Designing a minibinder for the ATP synthase epsilon chain

How does a small protein cover a greasy patch that is surrounded by charges? This site offers nonpolar side chains on beta strands, mixed with and bordered by acidic and basic ones. Burying the first kind is generally favorable, while taking water away from the second has a cost unless a polar partner replaces it.

The target is the ATP synthase epsilon chain from Mucispirillum, with this sequence: MADKLFLELVSPEKLLVSSEVDNVFAVGLCGAFGLYPDHSPFCTELVPCVLTYAIGQETFKVIVSKGFLAVADNKVNVLVEKAVYVKDIDAAKIKAEYDVLSAELAGEIADNDIRREKETALKFCETALNN

The starting design is a minibinder of 77 residues: SRRWRVIGIRRGNLTLPKGSSPQETARELLREYRRLSREAERIKPPGSRTQIELTEKSSEDEEFYRIQIKAVIREED

Predicted starting complex, target first:
Amino acid sequence: MADKLFLELVSPEKLLVSSEVDNVFAVGLCGAFGLYPDHSPFCTELVPCVLTYAIGQETFKVIVSKGFLAVADNKVNVLVEKAVYVKDIDAAKIKAEYDVLSAELAGEIADNDIRREKETALKFCETALNN
Amino acid sequence: SRRWRVIGIRRGNLTLPKGSSPQETARELLREYRRLSREAERIKPPGSRTQIELTEKSSEDEEFYRIQIKAVIREED
């Protein structure tokens, strides 16, 4: 009987987590979900959210951008565009970025792909500031 | 009745060396995800939604993963 998951949380720039964990919580397209050992195979897109995992009595929180989560055979693979631990957030820098993005999105953006990218970045900043 | 029907699919395929770093794997998968999401957004009608699906395909080449990514566009019936 397995009693741990193995979490691998990675972005293009770094491997943030590679460890046994007790559980993983995140937010996908259909809402918030939790993963425990022996979870059935599952794959979902992630929205910008707080990904939470536990090791013993310690809880770890990571702000993630959009990407994917897949679980199979007690391995959880999380691939996201950006990830940063809540404890490592520079609130002043995030607030400045949020204000710039908010101002840009209030104006006209002709390219729909650029608009969607900025909306995702704004949601990431918002998620970080509210944690 | 409220049922969701598939009205479009966009597919991408990746071949990744099994020795690829986690970061390189993430870079390639997220690039393809981004491309498929943009394609789906350009064609989907209002009120529809897009879901991304990943499938690792069988391969006789033990040095490579073959991964299919699909963007599936669904509309309420």
């Amino acid at each position: 009987m397995a009693d741990k998951l193995f979490l691998e949380l990675v972005s293009p720039e770094k491997l943030l987590v590679s460890s046994e964990v007790d559980n993983v919580f995140a937010v996908g397209l259909c809402g918030a979900f939790g993963l425990y050992p022996d979870h059935s195979p599952f794959c979902t897109e992630l929205v910008p959210c707080v990904l939470t995992y536990a090791i013993g009595q310690e809880t770890f929180k990571v702000i993630v951008s959009k990407g994917f989560l897949a679980v199979a055979d007690n391995k959880v693979n999380v691939l996201v565009e950006k990830a940063v631990y809540v404890k490592d957030i520079d609130a002043a820098k995030i607030k400045a970025e949020y204000d710039v993005l908010s101002a840009e999105l209030a104006g006209e953006i002709a390219d729909n792909d650029i608009r969607r990218e900025k909306e995702t970045a704004l949601k990431f900043c918002e998620t970080a500031l509210n944690n | 009745s409220r049922r969701w029907r598939v009205i479009g699919i966009r597919r991408g395929n990746l071949t990744l060396p099994k020795g690829s770093s986690p970061q390189e794997t993430a870079r390639e998968l997220l690039r393809e995800y981004r491309r498929l999401s943009r394609e789906a957004e350009r064609i989907k009608p209002p009120g529809s939604r897009t879901q991304i699906e990943l499938t690792e395909k069988s391969s006789e080449d033990e040095e490579f993963y073959r991964i299919q990514i699909k963007a599936v566009i669904r509309e309420e019936d």

Every structure and binding effect described here is predicted by computation, and none is an experimental result.

In the starting model, the binder's first helix lies across the target's Val10, Pro12, Phe68 and Leu79 and reaches its charged Asp113 and Arg116. The binder's second strand sits alongside, against the target's Cys43, Glu45 and Phe68. Each candidate is made from the best design so far, and its changes are carried forward only if it comes out ahead.

Arg38, on the binder's helix, rests against the target's Asp113. What happens when R38E reverses its charge? The candidate comes out about level in the prediction. Glu38 still touches Asp113, now with like charges close together, which suggests that charge matters little at this spot.

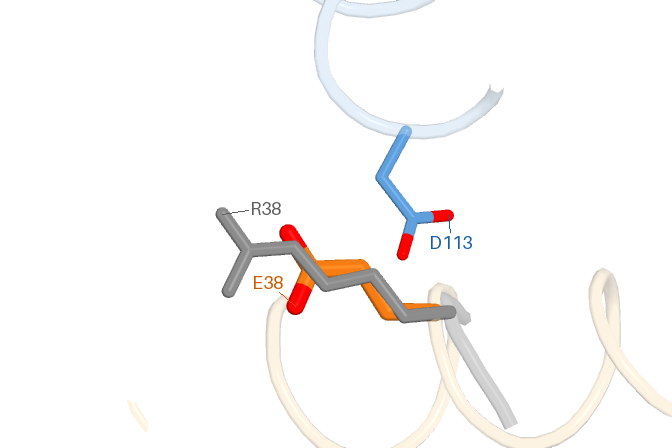
R38E beside the target's Asp113, with the old side chain in gray, the new one in orange and target residues in blue. Here and below, any dashes link polar atoms that lie close in one sampled model; only those that persist from model to model count as bonds in the text.

Ile52, on the binder's second strand, leans on the target's Glu45. Does it matter if I52V shortens it by one carbon? This candidate comes out behind, and the model cannot place it on the target with confidence. The extra carbon probably helps the strand fit against the target.

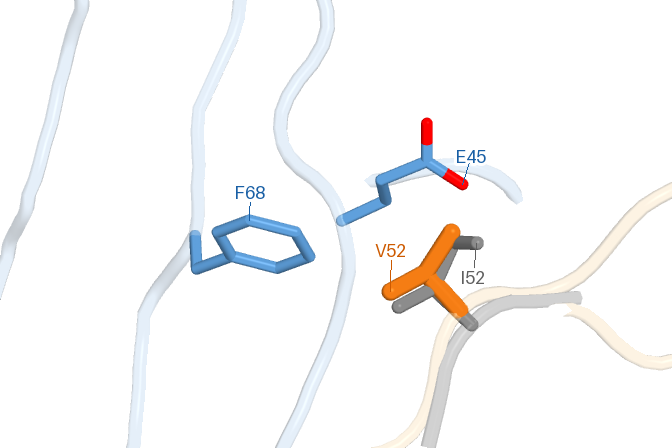
I52V with the target's Glu45 and Phe68.

What if R38Y puts an aromatic ring where the binder's arginine meets the target's Asp113? The prediction is essentially unchanged, so Arg38 stays. Tyr38 touches both Asp113 and Glu117 of the target and hydrogen bonds to the latter, a reminder that a new contact need not make a better design.

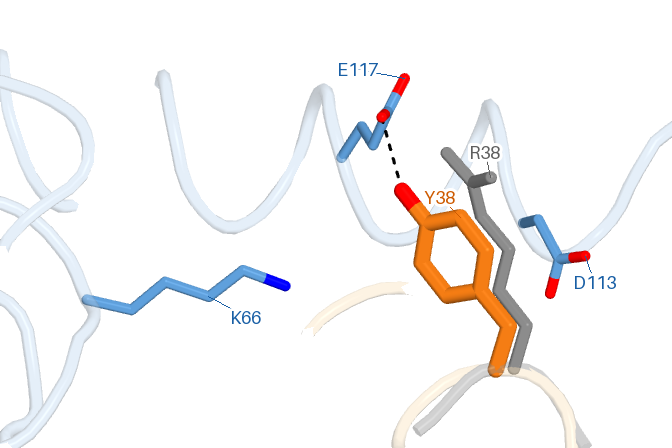
R38Y with the target's Lys66, Asp113 and Glu117.

Early in the binder's helix, Pro22 touches the target's Glu8, Val10 and Leu15, while Arg27 lies against the target's Pro12 and hydrogen bonds to its backbone. How does P22G/R27K fare? It comes out far behind, with no dependable bound arrangement. Glycine gives up proline's surface and rigidity, and lysine may not reproduce arginine's hydrogen bond, so either could be responsible.

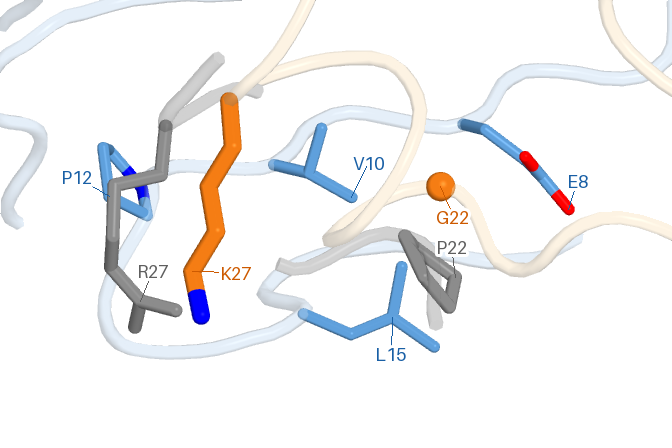
P22G/R27K with the target's Glu8, Val10, Pro12 and Leu15.

The binder's Tyr33, in mid-helix, contacts the target's Glu45, Lys66 and Phe68 and hydrogen bonds to Glu45. What comes of Y33L/R38K, which also replaces the arginine beside the target's Asp113? The prediction puts it far behind and leaves its position uncertain. Since position 38 has tolerated more drastic changes, losing the tyrosine's ring and hydroxyl is the likelier cause, though it is not tested alone.

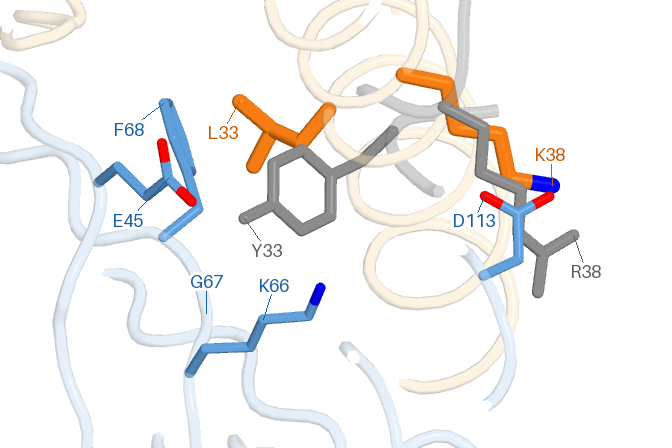
Y33L/R38K with the target's Glu45, Lys66, Phe68 and Asp113.

Ile9 and Arg11, on the binder's first strand, have no lasting contact with the target. What should we expect from I9E/R11Q? It comes out ahead and becomes the best design so far. Neither new residue makes steady contact either, so the contacts do not explain the gain. Both changes are carried forward.

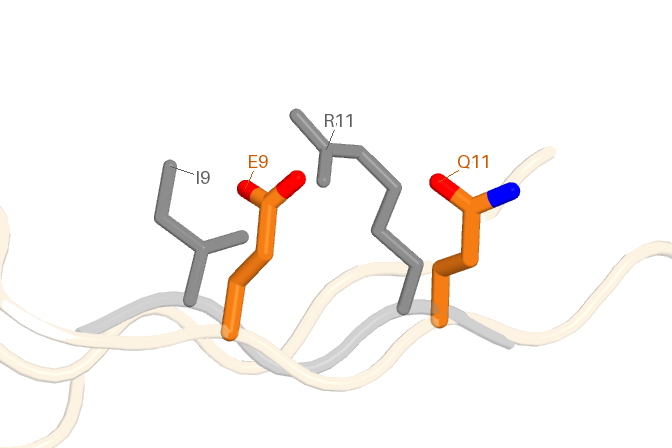
I9E/R11Q, with no target residue near enough to be drawn.

Further along the binder's helix, Ser37 has no regular partner, and Glu41 forms a salt bridge with the target's Arg116. Where does S37G/E41Q land? Far behind in the prediction, and without a reliable placement. Glycine tends to loosen a helix and glutamine lacks the charge for a salt bridge, so both may contribute.

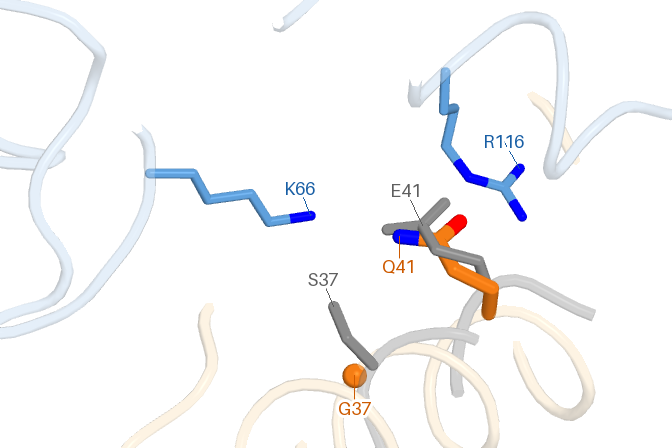
S37G/E41Q with the target's Lys66 and Arg116.

Leu30, on the binder's helix, nestles among the target's Pro12, Phe68, Leu79, Val80 and Glu81. What does L30F/E41M do, replacing both this leucine and the glutamate paired with the target's Arg116? The candidate comes out far behind, and no convincing complex emerges. The ring may be too bulky for the leucine's space, but methionine also removes a charge.

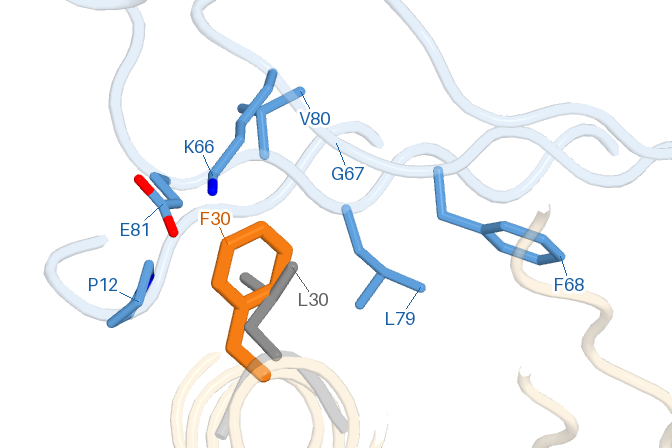
L30F among the target's Pro12, Phe68, Leu79, Val80 and Glu81.

And if L30Y/E41Q gives the same enclosed leucine and salt-bridging glutamate more polar replacements than those? This too falls far behind the best design so far, with its placement unresolved. Crowding at position 30 would fit both results, but so would loss of the acid at position 41.

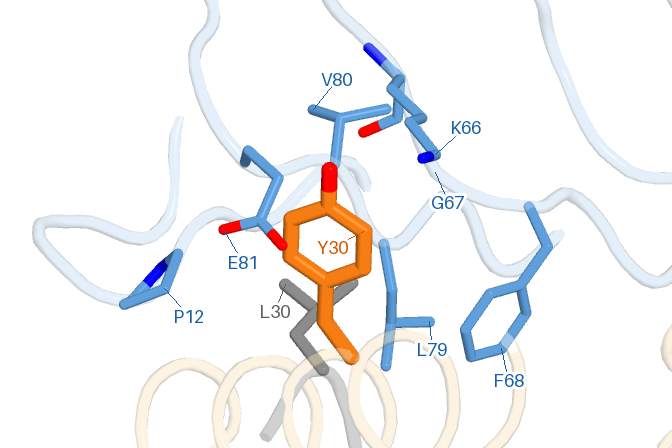
L30Y among the target's Pro12, Phe68, Leu79, Val80 and Glu81.

The small Ala26 of the binder's helix faces the target's Val10 and Leu79, and the binder's Ile52 meets the target's Glu45. What follows from A26M/I52H? It comes out far behind, and the model is unsure where the binder sits. Methionine could push the helix off the surface, while histidine could fit poorly in a place already sensitive to side-chain shape.

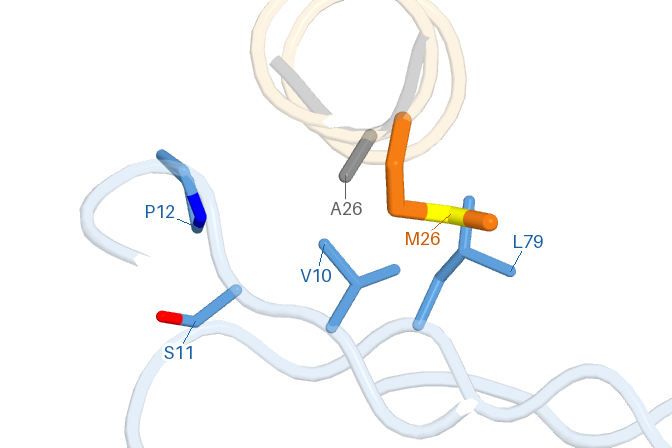
A26M with the target's Val10, Ser11, Pro12 and Leu79.

Ala71, on the binder's third strand, makes no steady contact with the target. What does the much larger side chain of A71F bring? The candidate comes out far ahead in the prediction and is now the best design so far. Phe71 reaches the target's Glu45, and other contacts appear: the binder's Ser37 and Thr50 hydrogen bond to the target's Lys66 and Glu45 respectively, and its Ile52 touches the target's Cys43. The ring plausibly fills a gap and helps settle the surrounding binder against the target.

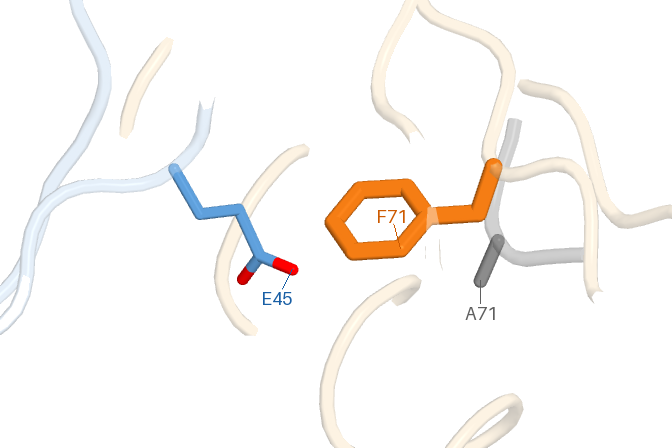
A71F with the target's Glu45.

The binder's Leu30 still sits among the target's Pro12, Phe68, Leu79, Val80 and Glu81. How does L30H do on its own? It finishes far behind, with no trustworthy bound structure. Here the position is isolated, and the simplest reading of all three replacements is that this mostly nonpolar hollow suits leucine's shape better than a flat ring. Histidine's polarity may add to the cost.

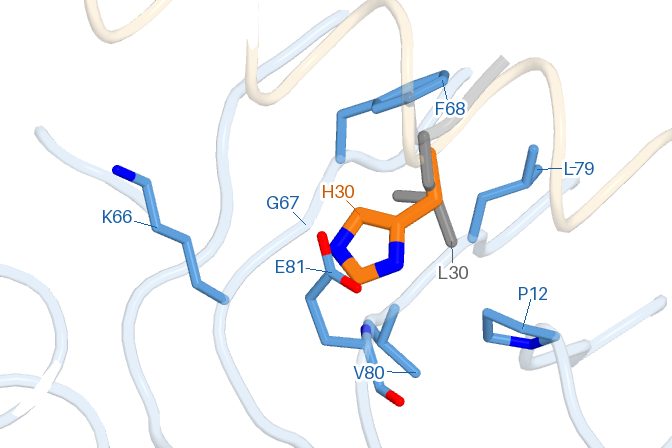
L30H among the target's Pro12, Phe68, Leu79, Val80 and Glu81.

In the best design so far, Glu41 lies against the target's Arg116 and Phe71 against the target's Glu45. What about two conservative changes, E41D/F71Y? The pair comes out behind. Yet Asp41 makes a salt bridge with Arg116 and Tyr71 hydrogen bonds to Glu45, so the contacts alone do not explain the loss. Perhaps the new polar interactions fail to repay the cost of shedding water.

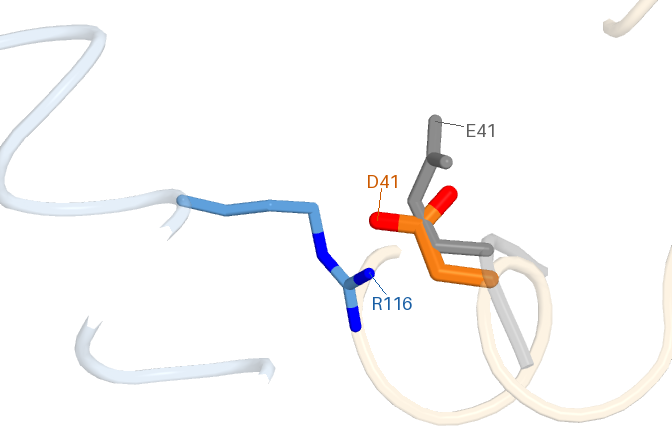
E41D with the target's Arg116.

The binder's Ala26 touches the target's Val10 and Leu79, and its neighbor Arg27 bonds to the backbone of the target's Pro12. What is the effect of A26P/R27H? The prediction places it far behind. The binder now sits differently, with Pro26 making no lasting contact and His27 only grazing the target's Asn77. Proline may distort the helix here, and histidine may be too short for the backbone bond.

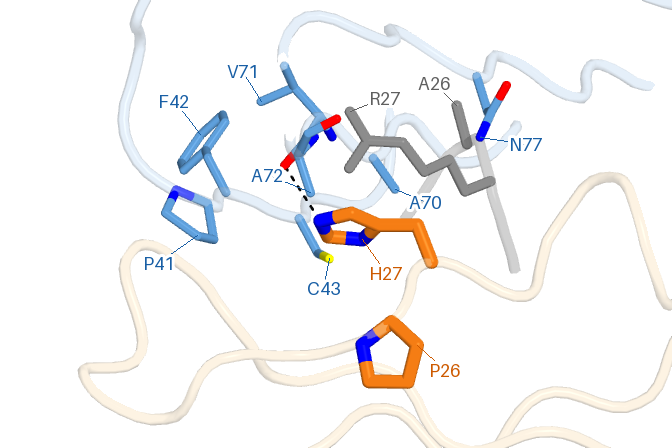
A26P/R27H with target residues including Phe42, Cys43, Ala70 and Asn77.

By now the binder's Ile52 contacts the target's Cys43, Thr44, Glu45 and Phe68. How does I52T, also branched but smaller and polar, compare? It comes out far behind. Thr52 keeps only Cys43, the binder's Tyr33 loses the target's Lys66 and Gly67, and its Ser37 no longer bonds to Lys66. The binder does gain a contact from Ala26 to the target's Ser11 and a salt bridge from Glu41 to the target's Arg116. Taken with the valine result, this suggests that isoleucine's full nonpolar bulk supports this side of the interface.

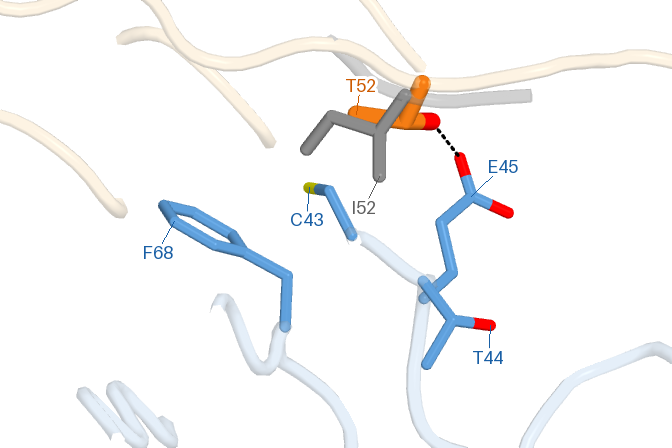
I52T with the target's Cys43, Thr44, Glu45 and Phe68.

Gln23, early in the binder's helix, touches the target's Lys14, while Glu56, on the binder's second strand, has no steady target partner. Which way does Q23E/E56K go? It comes out ahead in the prediction, and both changes are kept. Glu23 touches the target's Lys14 and Leu15 and hydrogen bonds to the Leu15 backbone, while Lys56 finds no regular partner. The binder's Phe71 loses touch with the target's Glu45, and its Arg34 stops packing against the target's Glu81, though their salt bridge remains. The backbone bond and an acid near Lys14 may explain the gain, but neither change is tested separately.

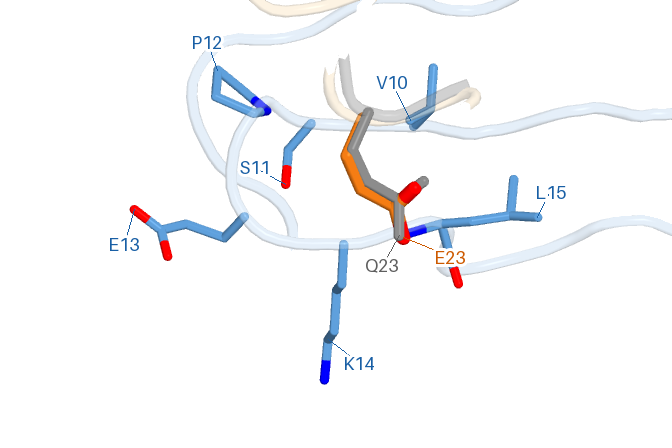
Q23E with the target's stretch from Val10 to Leu15.

That candidate is the best overall. It carries I9E/R11Q/Q23E/E56K/A71F, comes out far ahead of the start, and has a confidently predicted interface.

Its sequence is: SRRWRVIGERQGNLTLPKGSSPEETARELLREYRRLSREAERIKPPGSRTQIELTKKSSEDEEFYRIQIKFVIREED

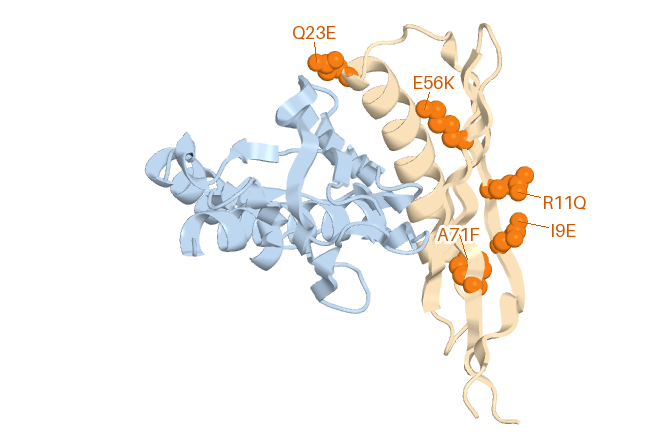
The whole final complex, with the target in pale blue, the binder in pale orange and side chains that differ from the start as orange spheres.

So what does this target want from a binder? The predictions favor a closely fitted nonpolar center: leucine at binder position 30, among the target's Pro12, Phe68 and Leu79, and isoleucine at 52, against its Cys43, Thr44, Glu45 and Phe68. They also favor phenylalanine at 71, perhaps as a support for the interface, since its direct contact does not persist. Single changes back each of these choices.

On the less direct evidence of paired changes, the predictions favor a small residue at binder position 26 and tyrosine at 33, along with keeping Pro22. Around that center they favor polar partners: the binder's Glu23 and Arg27 for the target's backbone at Leu15 and Pro12, its Ser37 for the target's Lys66, and its Glu41 for the target's Arg116. Binder position 38 is permissive, accepting glutamate or tyrosine with little effect.

The predictions disfavor rings at 30 and smaller or polar residues at 52, and candidates that bring glycine or a new proline into the helix also fall far behind. An added hydrogen bond or salt bridge is no guarantee of stronger predicted binding, so the fit of the center is the first thing to preserve.